Antibody Fv design against a cupin domain-containing protein from Actinomycetota

The starting design was an antibody Fv whose heavy-chain loops lay along a proline-rich stretch near the C-terminus of its target, a cupin domain-containing protein from Actinomycetota. All structures and outcomes here are computational predictions, and none was measured in an experiment.

Target sequence: MSPVVPIAARRRHETPAGVMTTLASPTLGATTRLSLWEVAMAAGASGPLHTIDSEQIWTLFEGEIAITVGERREVLRPGDTLAVAGGVGRQVQATTDARLLVCGNGDAVASVPGQPTPLGTPPWIA

Starting design: VH: EVQLQQSGAELVRPGALVKLSCKASGFILAHIPIHWVKQRPEQGLEWIGWIFPRKGKIIYDPRFRGKASITADTSSNTAYLQLSSLTSEDAAVYYCATAGFFFDTPLSYWGQGTTLTVSA VL: DIQMTQSPSSLFASLGGKVTITCKASQDINSSLAWFQHKPGKGPRLLIHYASKLQPGIPSRFSGSGSGRDYSFSISNLEPEDIATYYCLQYIGPFTFGGGTKLEIK

This is the structural model for those sequences.
């Protein structure tokens, strides 16, 4: 079997915040540690405030987003890349239609700040 | 889509042990916490605890420690609730439940419930 | 442990009327409060989360409000299908349900 994950095999999840498309993960392409997914957000869309227990890399390819990381607000334009540390609260807002690529650990666990019960591993990451 | 299918009703004797099952479909059970809830008409709903299989974590309400044991079998996508040293106080309907994956709701998916009857 | 005091334990009401149920937490729960409807033979149904956010598909005659330690849940224009037991749940700590309110229609 080819190790290539073709475009037709990508796994898609629609959420209120946007469309998550898995390019490679432990369950898609048999990675051992990493997951790679695309996020597409419509203008005005906002993701929830949450934490991820491991590091992520965010690269914006189209549009403009603002991401709040802890106390700081960062605005990303096409070509910008941001590393987000594990354990820090984050929230994403799309000011335009936007497309970005995210890389992180395939076993990442999402939580809501201040709540002891975790949300779990997002299906687009796993 | 997301479903929790529980095992059928149980009739057991006092002092016995019973193991109830909760099979998940439409999601990978190991990736999210699975909760158990006890329901009796006069006492209402009581949270028993949850299991998060990916991290090997289990949390119980103190009232159920020593009574309840929550486990999971990730290969069969099934969670279990074991109850020991059964008494009439354990006769109840038991539910499994989960928030699902999306960030905005607690306990939005519930199994149909399993009725446990304890008879002499 | 966070205790949830739900009042009243039972209610009688008329069709088309309005009822209000309250839950008081033993400490501030920062609006991490949900309301459930439970009918015999079925699993509980989530109606409201974060104190006031109505779940998709739930009729607008259901509403919730409150903050801190004090929360309210109301049903207006009561219908026969609303006969059920209603529970609050706090989820900021280890989960705790209120004692429940059995709604009956005369």
């Amino acid at each position: 079997m080819s190790p290539v994950v073709p475009i037709a095999a990508r796994r898609r999840h629609e959420t209120p915040a946007g469309v998550m498309t898995t390019l490679a993960s432990p369950t898609l392409g048999a990675t051992t540690r990493l997951s790679l997914w695309e996020v597409a957000m419509a203008a005005g869309a906002s993701g929830p405030l949450h934490t991820i227990d491991s590091e992520q890399i965010w690269t914006l390819f189209e549009g403009e987003i603002a991401i709040t990381v802890g106390e700081r607000r960062e605005v990303l334009r096409p070509g910008d890349t941001l590393a987000v540390a594990g354990g820090v609260g984050r929230q994403v807002q799309a000011t335009t239609d936007a497309r970005l690529l995210v890389c992180g650990n395939g076993d990442a666990v999402a939580s809501v700040p201040g709540q002891p019960t975790p949300l779990g591993t997002p299906p687009w990451i796993a | 889509e997301v479903q929790l299918q529980q095992s059928g009703a149980e009739l057991v004797r006092p002092g016995a042990l019973v193991k109830l099952s909760c099979k998940a479909s439409g999601f990978i059970l190991a990736h999210i916490p699975i909760h158990w809830v006890k329901q009796r008409p006069e006492q209402g709903l009581e949270w028993i605890g949850w299991i998060f299989p990916r991290k090997g974590k289990i949390i119980y309400d103190p009232r159920f420690r020593g009574k309840a044991s929550i486990t999971a079998d990730t290969s069969s996508n099934t969670a279990y609730l074991q109850l020991s040293s059964l008494t009439s106080e354990d006769a109840a309907v038991y539910y499994c439940a989960t928030a699902g994956f999306f960030f905005d709701t607690p306990l939005s998916y519930w199994g149909q419930g399993t009725t446990l009857t304890v008879s002499a | 442990d966070i205790q949830m005091t739900q009042s009243p334990s039972s209610l009688f009401a008329s069709l088309g009327g309005k009822v209000t149920i309250t839950c008081k937490a033993s400490q501030d729960i920062n609006s991490s409060l949900a309301w459930f409807q439970h009918k015999p033979g079925k699993g509980p149904r989530l109606l409201i989360h974060y104190a006031s956010k109505l779940q998709p598909g739930i009729p607008s005659r259901f509403s919730g409000s409150g903050s801190g330690r004090d929360y309210s849940f109301s049903i207006s224009n009561l219908e026969p299908e609303d006969i059920a037991t209603y529970y609050c749940l706090q989820y900021i700590g280890p989960f705790t349900f209120g004692g429940g309110t059995k709604l009956e229609i005369k």

Residues are numbered sequentially along each chain, and those not marked heavy or light belong to the target. Heavy Pro33 and Trp50 rested on Thr117 and Pro118, and heavy Phe52 covered Val109, Pro118 and Gly120. Heavy His31 and Arg54 hydrogen-bonded to Thr121, while heavy Lys55 formed a salt bridge with Asp53. From CDR-H3, heavy Phe101 met Pro123, and heavy Phe103 lay against Pro48, His50, Ala110 and Leu119. Each round modified the parent, meaning the best design up to that point.

Round 1 made heavy F52Y in CDR-H2, and the variant ranked lower than the parent. Tyrosine kept Val109 and Pro118 but lost Gly120, and nearby heavy Lys55 lost both its salt bridge and its packing on Val109. Heavy Phe102 did gain Pro16. The added hydroxyl may have been hard to accommodate on this largely nonpolar patch.

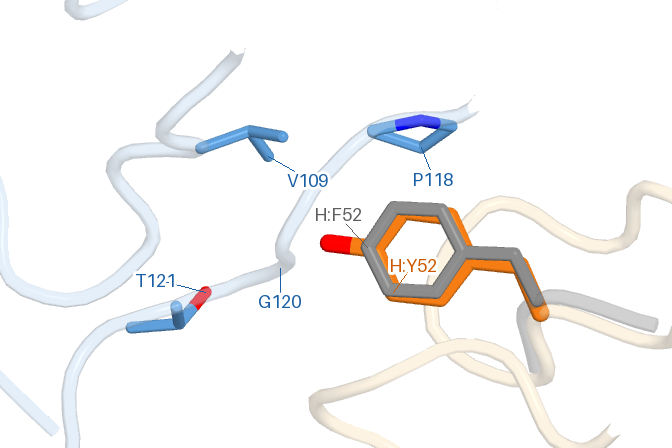
Heavy F52Y beside Val109, Pro118, Gly120 and Thr121, with the old side chain gray, the new one orange and target residues blue. Only one of the repeated predictions is pictured each time, with dashes for its possible hydrogen bonds; the text goes by what most predictions agree on, which may be fewer bonds.

Round 2 paired heavy F52A with heavy K55S and was predicted to bind far worse. The model could not place the variant reliably. Removing both the ring over Val109, Pro118 and Gly120 and the charge facing Asp53 probably cost CDR-H2 much of its hold, though the two losses could not be separated.

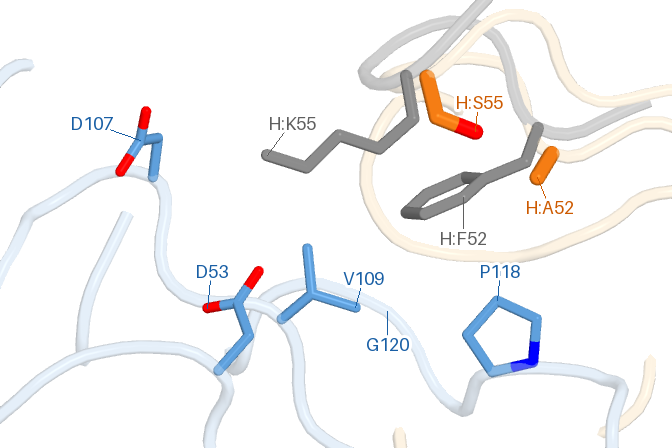
Heavy F52A and K55S, laid onto the parent's pose, near Asp53, Asp107, Val109, Pro118 and Gly120.

In round 3, heavy R54Q with light Y91L ranked better. Like the arginine, glutamine packed on Asp107 and hydrogen-bonded to Thr121, but its backbone partner shifted from Gly106 to Asp107. A neutral amide evidently sufficed for this polar edge. Light Leu91, in CDR-L3, only grazed Gln115 and Pro116, while light Phe95 gained Thr117 and heavy Phe102 gained Pro16. Neither substitution was tested alone, and both were carried forward.

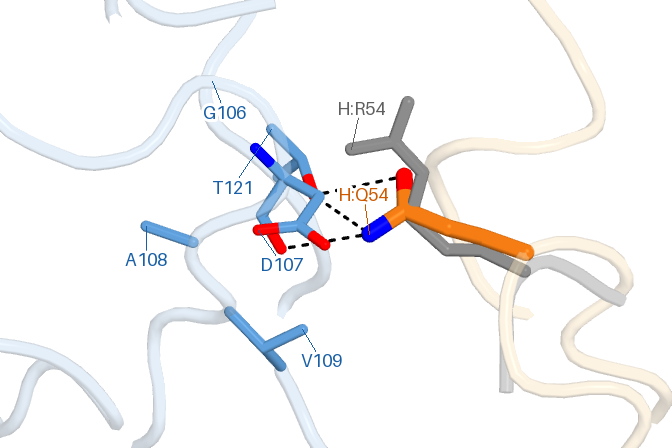
Heavy R54Q with Gly106, Asp107, Ala108, Val109 and Thr121.

Round 4 combined light L91Y, G93N and F95Y and ranked about level with the parent. The restored light Tyr91 packed on Gln115, light Asn93 stayed at the fringe of Pro116, and light Tyr95 kept Thr117. Heavy Phe103 meanwhile lost Pro122 and Trp124. These more polar CDR-L3 residues brought no net benefit and were not kept.

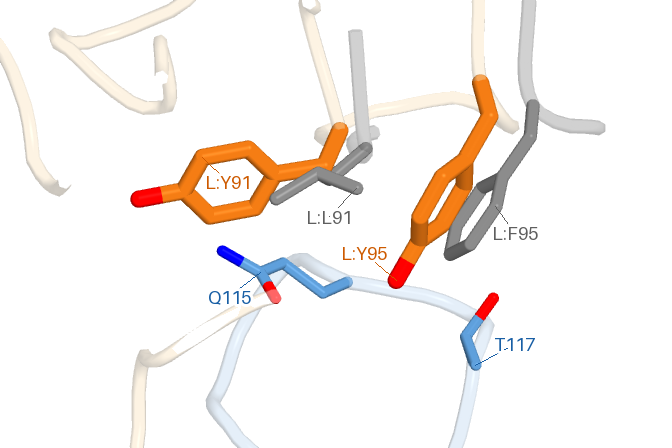
Light L91Y and F95Y beside Gln115 and Thr117.

Light S32L, the CDR-L1 substitution of round 5, left the ranking essentially unchanged. Serine had hydrogen-bonded to Gln115, whereas leucine packed on Gly114 and Gln115. The exchange of a polar bond for nonpolar contact appeared roughly even, and the parent stayed.

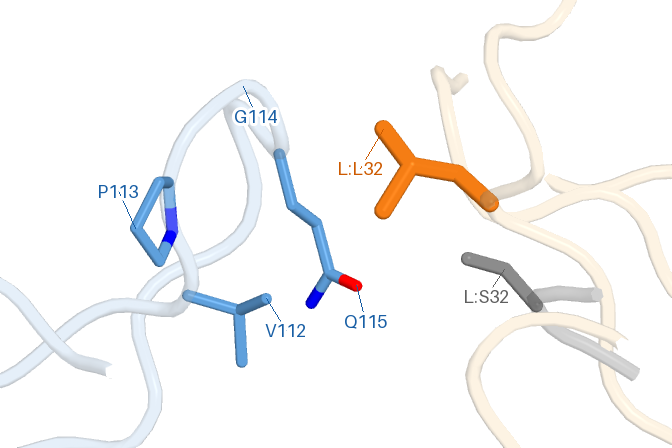
Light S32L near Val112, Pro113, Gly114 and Gln115.

Round 6 introduced heavy F101W and light Y50N and ranked much like the parent. The larger indole extended from Pro123 onto Thr121 and Pro122, while light Asn50 in CDR-L2 gave up the tyrosine's faint contact with Val112 and Gln115. The effects may have been small or may have cancelled, and neither substitution was retained.

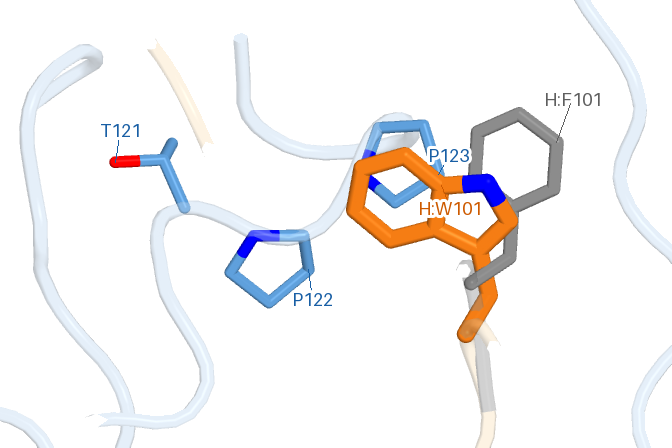
Heavy F101W against Thr121, Pro122 and Pro123.

With light S32A and L91Q, round 7 ranked neither appreciably higher nor lower. Alanine could not make the serine's hydrogen bond, and both new residues merely brushed Gln115. This again suggested that the bond was dispensable. The parent was unchanged.

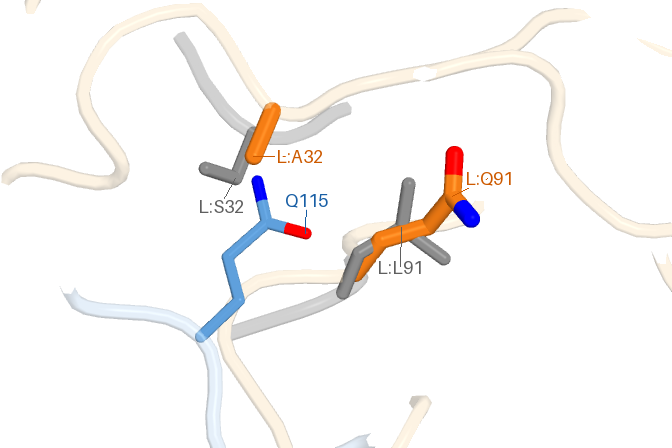
Light S32A and L91Q around Gln115.

Round 8 joined heavy P33M, in CDR-H1, to heavy Q54K and ranked far lower. No dependable binding geometry emerged. In the parent, the proline had sat on Pro118 and the glutamine had bonded to Asp107 and Thr121. Long, flexible replacements may have unsettled either site, but contacts could not show which.

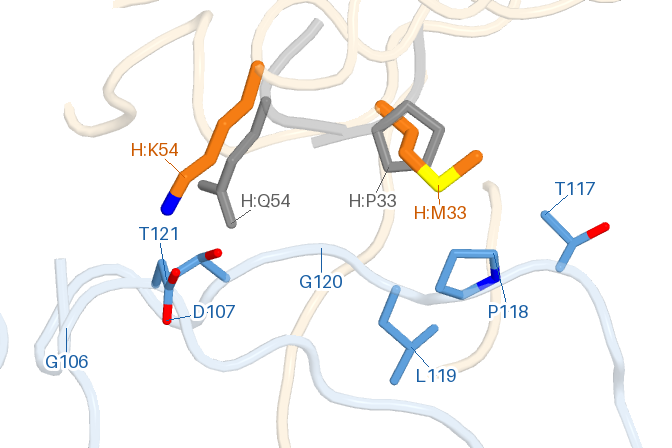
Heavy P33M and Q54K with Gly106, Asp107 and the stretch from Thr117 to Thr121.

In round 9, light S32A together with light Y50H was predicted to bind better. Light Ala32 packed on Gln115 in place of the serine's hydrogen bond, and light His50 made no consistent contact where tyrosine had skimmed Val112 and Gln115. These modest differences did not explain the gain, especially as the same alanine had been part of a neutral pair in round 7. Both substitutions entered the parent.

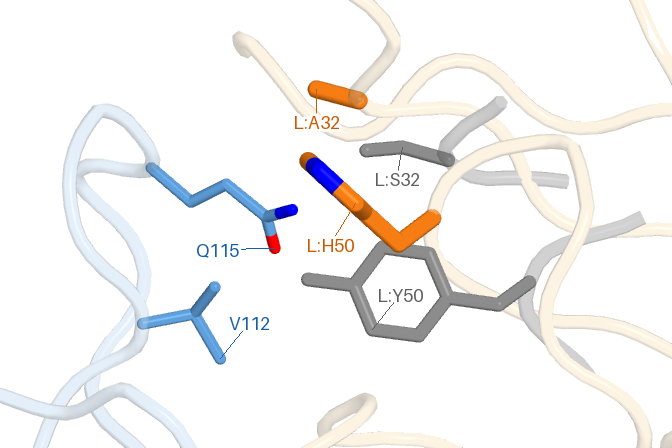
Light S32A and Y50H near Val112 and Gln115.

Round 10 made heavy F103D alone, and it ranked higher. The phenylalanine had packed on Pro48, His50, Ala110, Leu119, Pro122 and Trp124, whereas aspartate touched Pro16. Its neighbors also changed partners: heavy Phe102 left Pro16 and gained His13 and Pro123, and heavy Asp104 reached Pro48. The benefit therefore seemed to come from a reseating of CDR-H3, which a well-buried ring may have prevented. This variant became the parent.

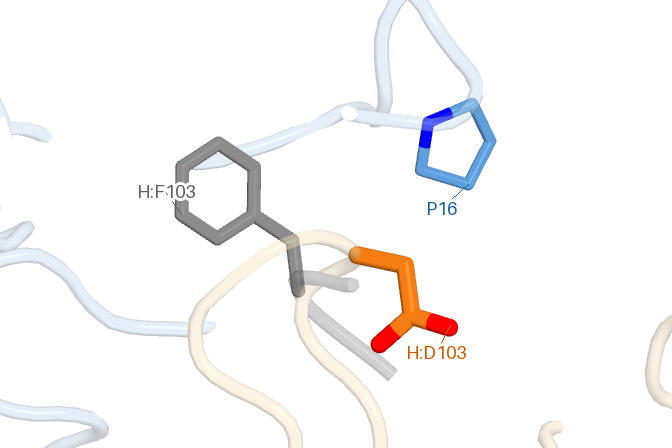
Heavy F103D beside Pro16, with the earlier binder laid onto the new pose.

Heavy P33M with heavy F102Q, in round 11, ranked worse. Methionine still met Pro118, but heavy Trp50 and Phe52 both lost that residue, and heavy Ile32 lost Gly120. Heavy Gln102 touched Pro16 instead of the ring's His13, Thr15, Pro123 and Trp124, while heavy Phe101 spread onto Ala110, Leu119 and Gly120. Methionine may have crowded the aromatics off Pro118, which would fit round 8, although it was never tested alone.

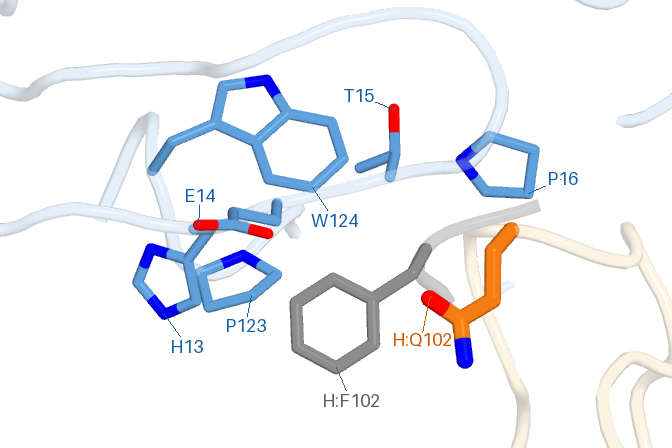
Heavy F102Q with His13, Glu14, Thr15, Pro16, Pro123 and Trp124.

Round 12 tested light A32V, which was predicted to bind worse. Valine packed on Gln115 as alanine had, but heavy Phe102 lost His13 and Pro123 and heavy Ile32 lost Gly120, while heavy Phe101 gained Leu119, Gly120 and Thr121. Size alone was an unlikely cause, since an earlier parent had tolerated leucine. Valine's branching close to the backbone may have nudged the interface, and alanine stayed.

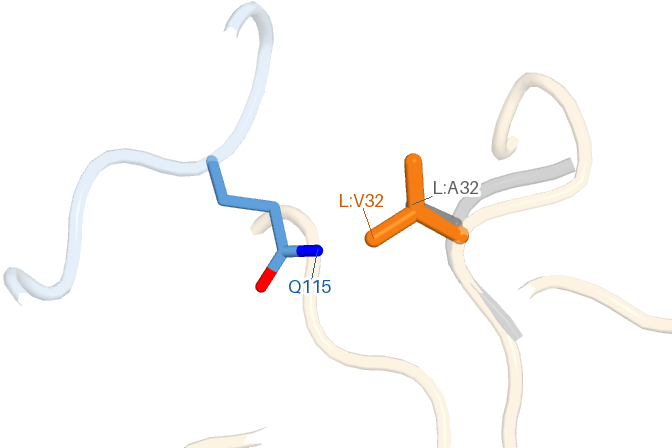
Light A32V against Gln115.

Round 13 brought together heavy H31Y, P33V and F102D and ranked better. Heavy Tyr31 preserved the backbone-to-backbone hydrogen bond with Thr121 and the packing on Ala126, and added packing on Thr121. Compact heavy Val33 held Pro118 without displacing the aromatics. Heavy Asp102 only skirted Glu14, Thr15 and Pro16, so a ring there appeared unnecessary, and heavy Phe101 extended over Leu119, Gly120 and Thr121. Losses included the bond from heavy Gln54 to Asp107 and the contact of heavy Asp103 with Pro16. All three substitutions were adopted, with none individually credited.

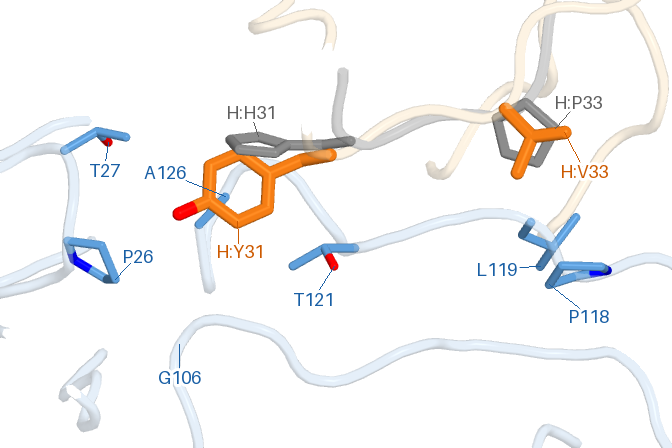
Heavy H31Y and P33V among Pro26, Thr27, Gly106, Pro118, Leu119, Thr121 and Ala126.

Round 14 combined heavy I32S with light H50Y and K53I and ranked on a par with the parent. Light Tyr50 packed on Val112, while the other two positions stayed clear of the target. Heavy Tyr31 and Lys55 gained Asp107 and heavy Val33 gained Leu119, but heavy Phe52 lost Pro118 and heavy Gln54 lost Asp107 and Thr121. Gains and losses apparently balanced, and the parent was retained.

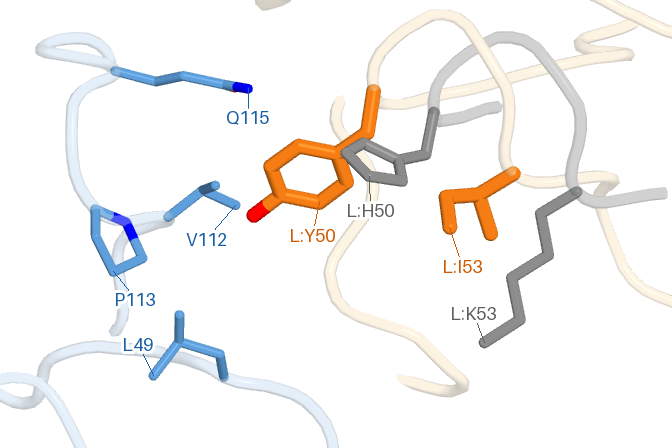
Light H50Y and K53I near Leu49, Val112, Pro113 and Gln115.

The best design was that of round 13, which ranked far higher than the start and had a confidently modeled interface. It carried heavy H31Y, P33V, R54Q, F102D and F103D, and light S32A, Y50H and Y91L.

Final design: VH: EVQLQQSGAELVRPGALVKLSCKASGFILAYIVIHWVKQRPEQGLEWIGWIFPQKGKIIYDPRFRGKASITADTSSNTAYLQLSSLTSEDAAVYYCATAGFDDDTPLSYWGQGTTLTVSA VL: DIQMTQSPSSLFASLGGKVTITCKASQDINSALAWFQHKPGKGPRLLIHHASKLQPGIPSRFSGSGSGRDYSFSISNLEPEDIATYYCLQLIGPFTFGGGTKLEIK

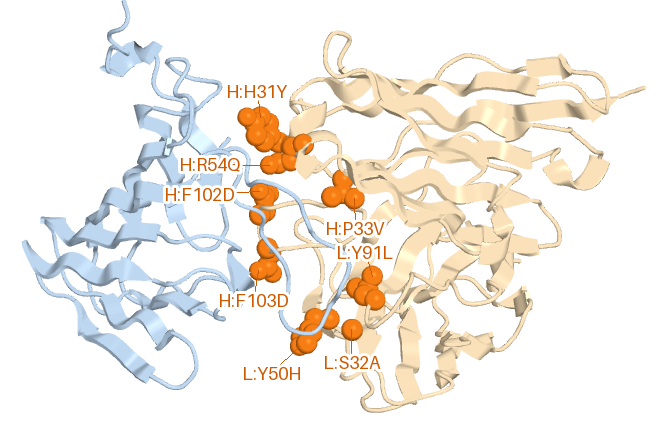
The final complex, with the target pale blue, the binder pale orange and side chains differing from the start as orange spheres.

Overall, the predictions favored nonpolar coverage of the target loop from Thr117 to Trp124, with polar contacts at its edges. Heavy Trp50, Phe52 and a compact residue at heavy 33 enclosed Pro118, and heavy Phe101 lay along Leu119 through Trp124. Thr121 took hydrogen bonds from the heavy Tyr31 backbone and the heavy Gln54 amide, while heavy Asp104 packed on Pro48 and Leu119 and bonded to the target's His50. Aspartate was preferred to phenylalanine at heavy 103 and was accepted at heavy 102. The light chain played a smaller part, with Ala32 and Leu91 meeting the target's Gln115 and Phe95 meeting its Thr117. The predictions argued against tyrosine at heavy 52, trimming heavy 52 and 55 together, valine at light 32 and, less certainly, methionine at heavy 33 or lysine at heavy 54.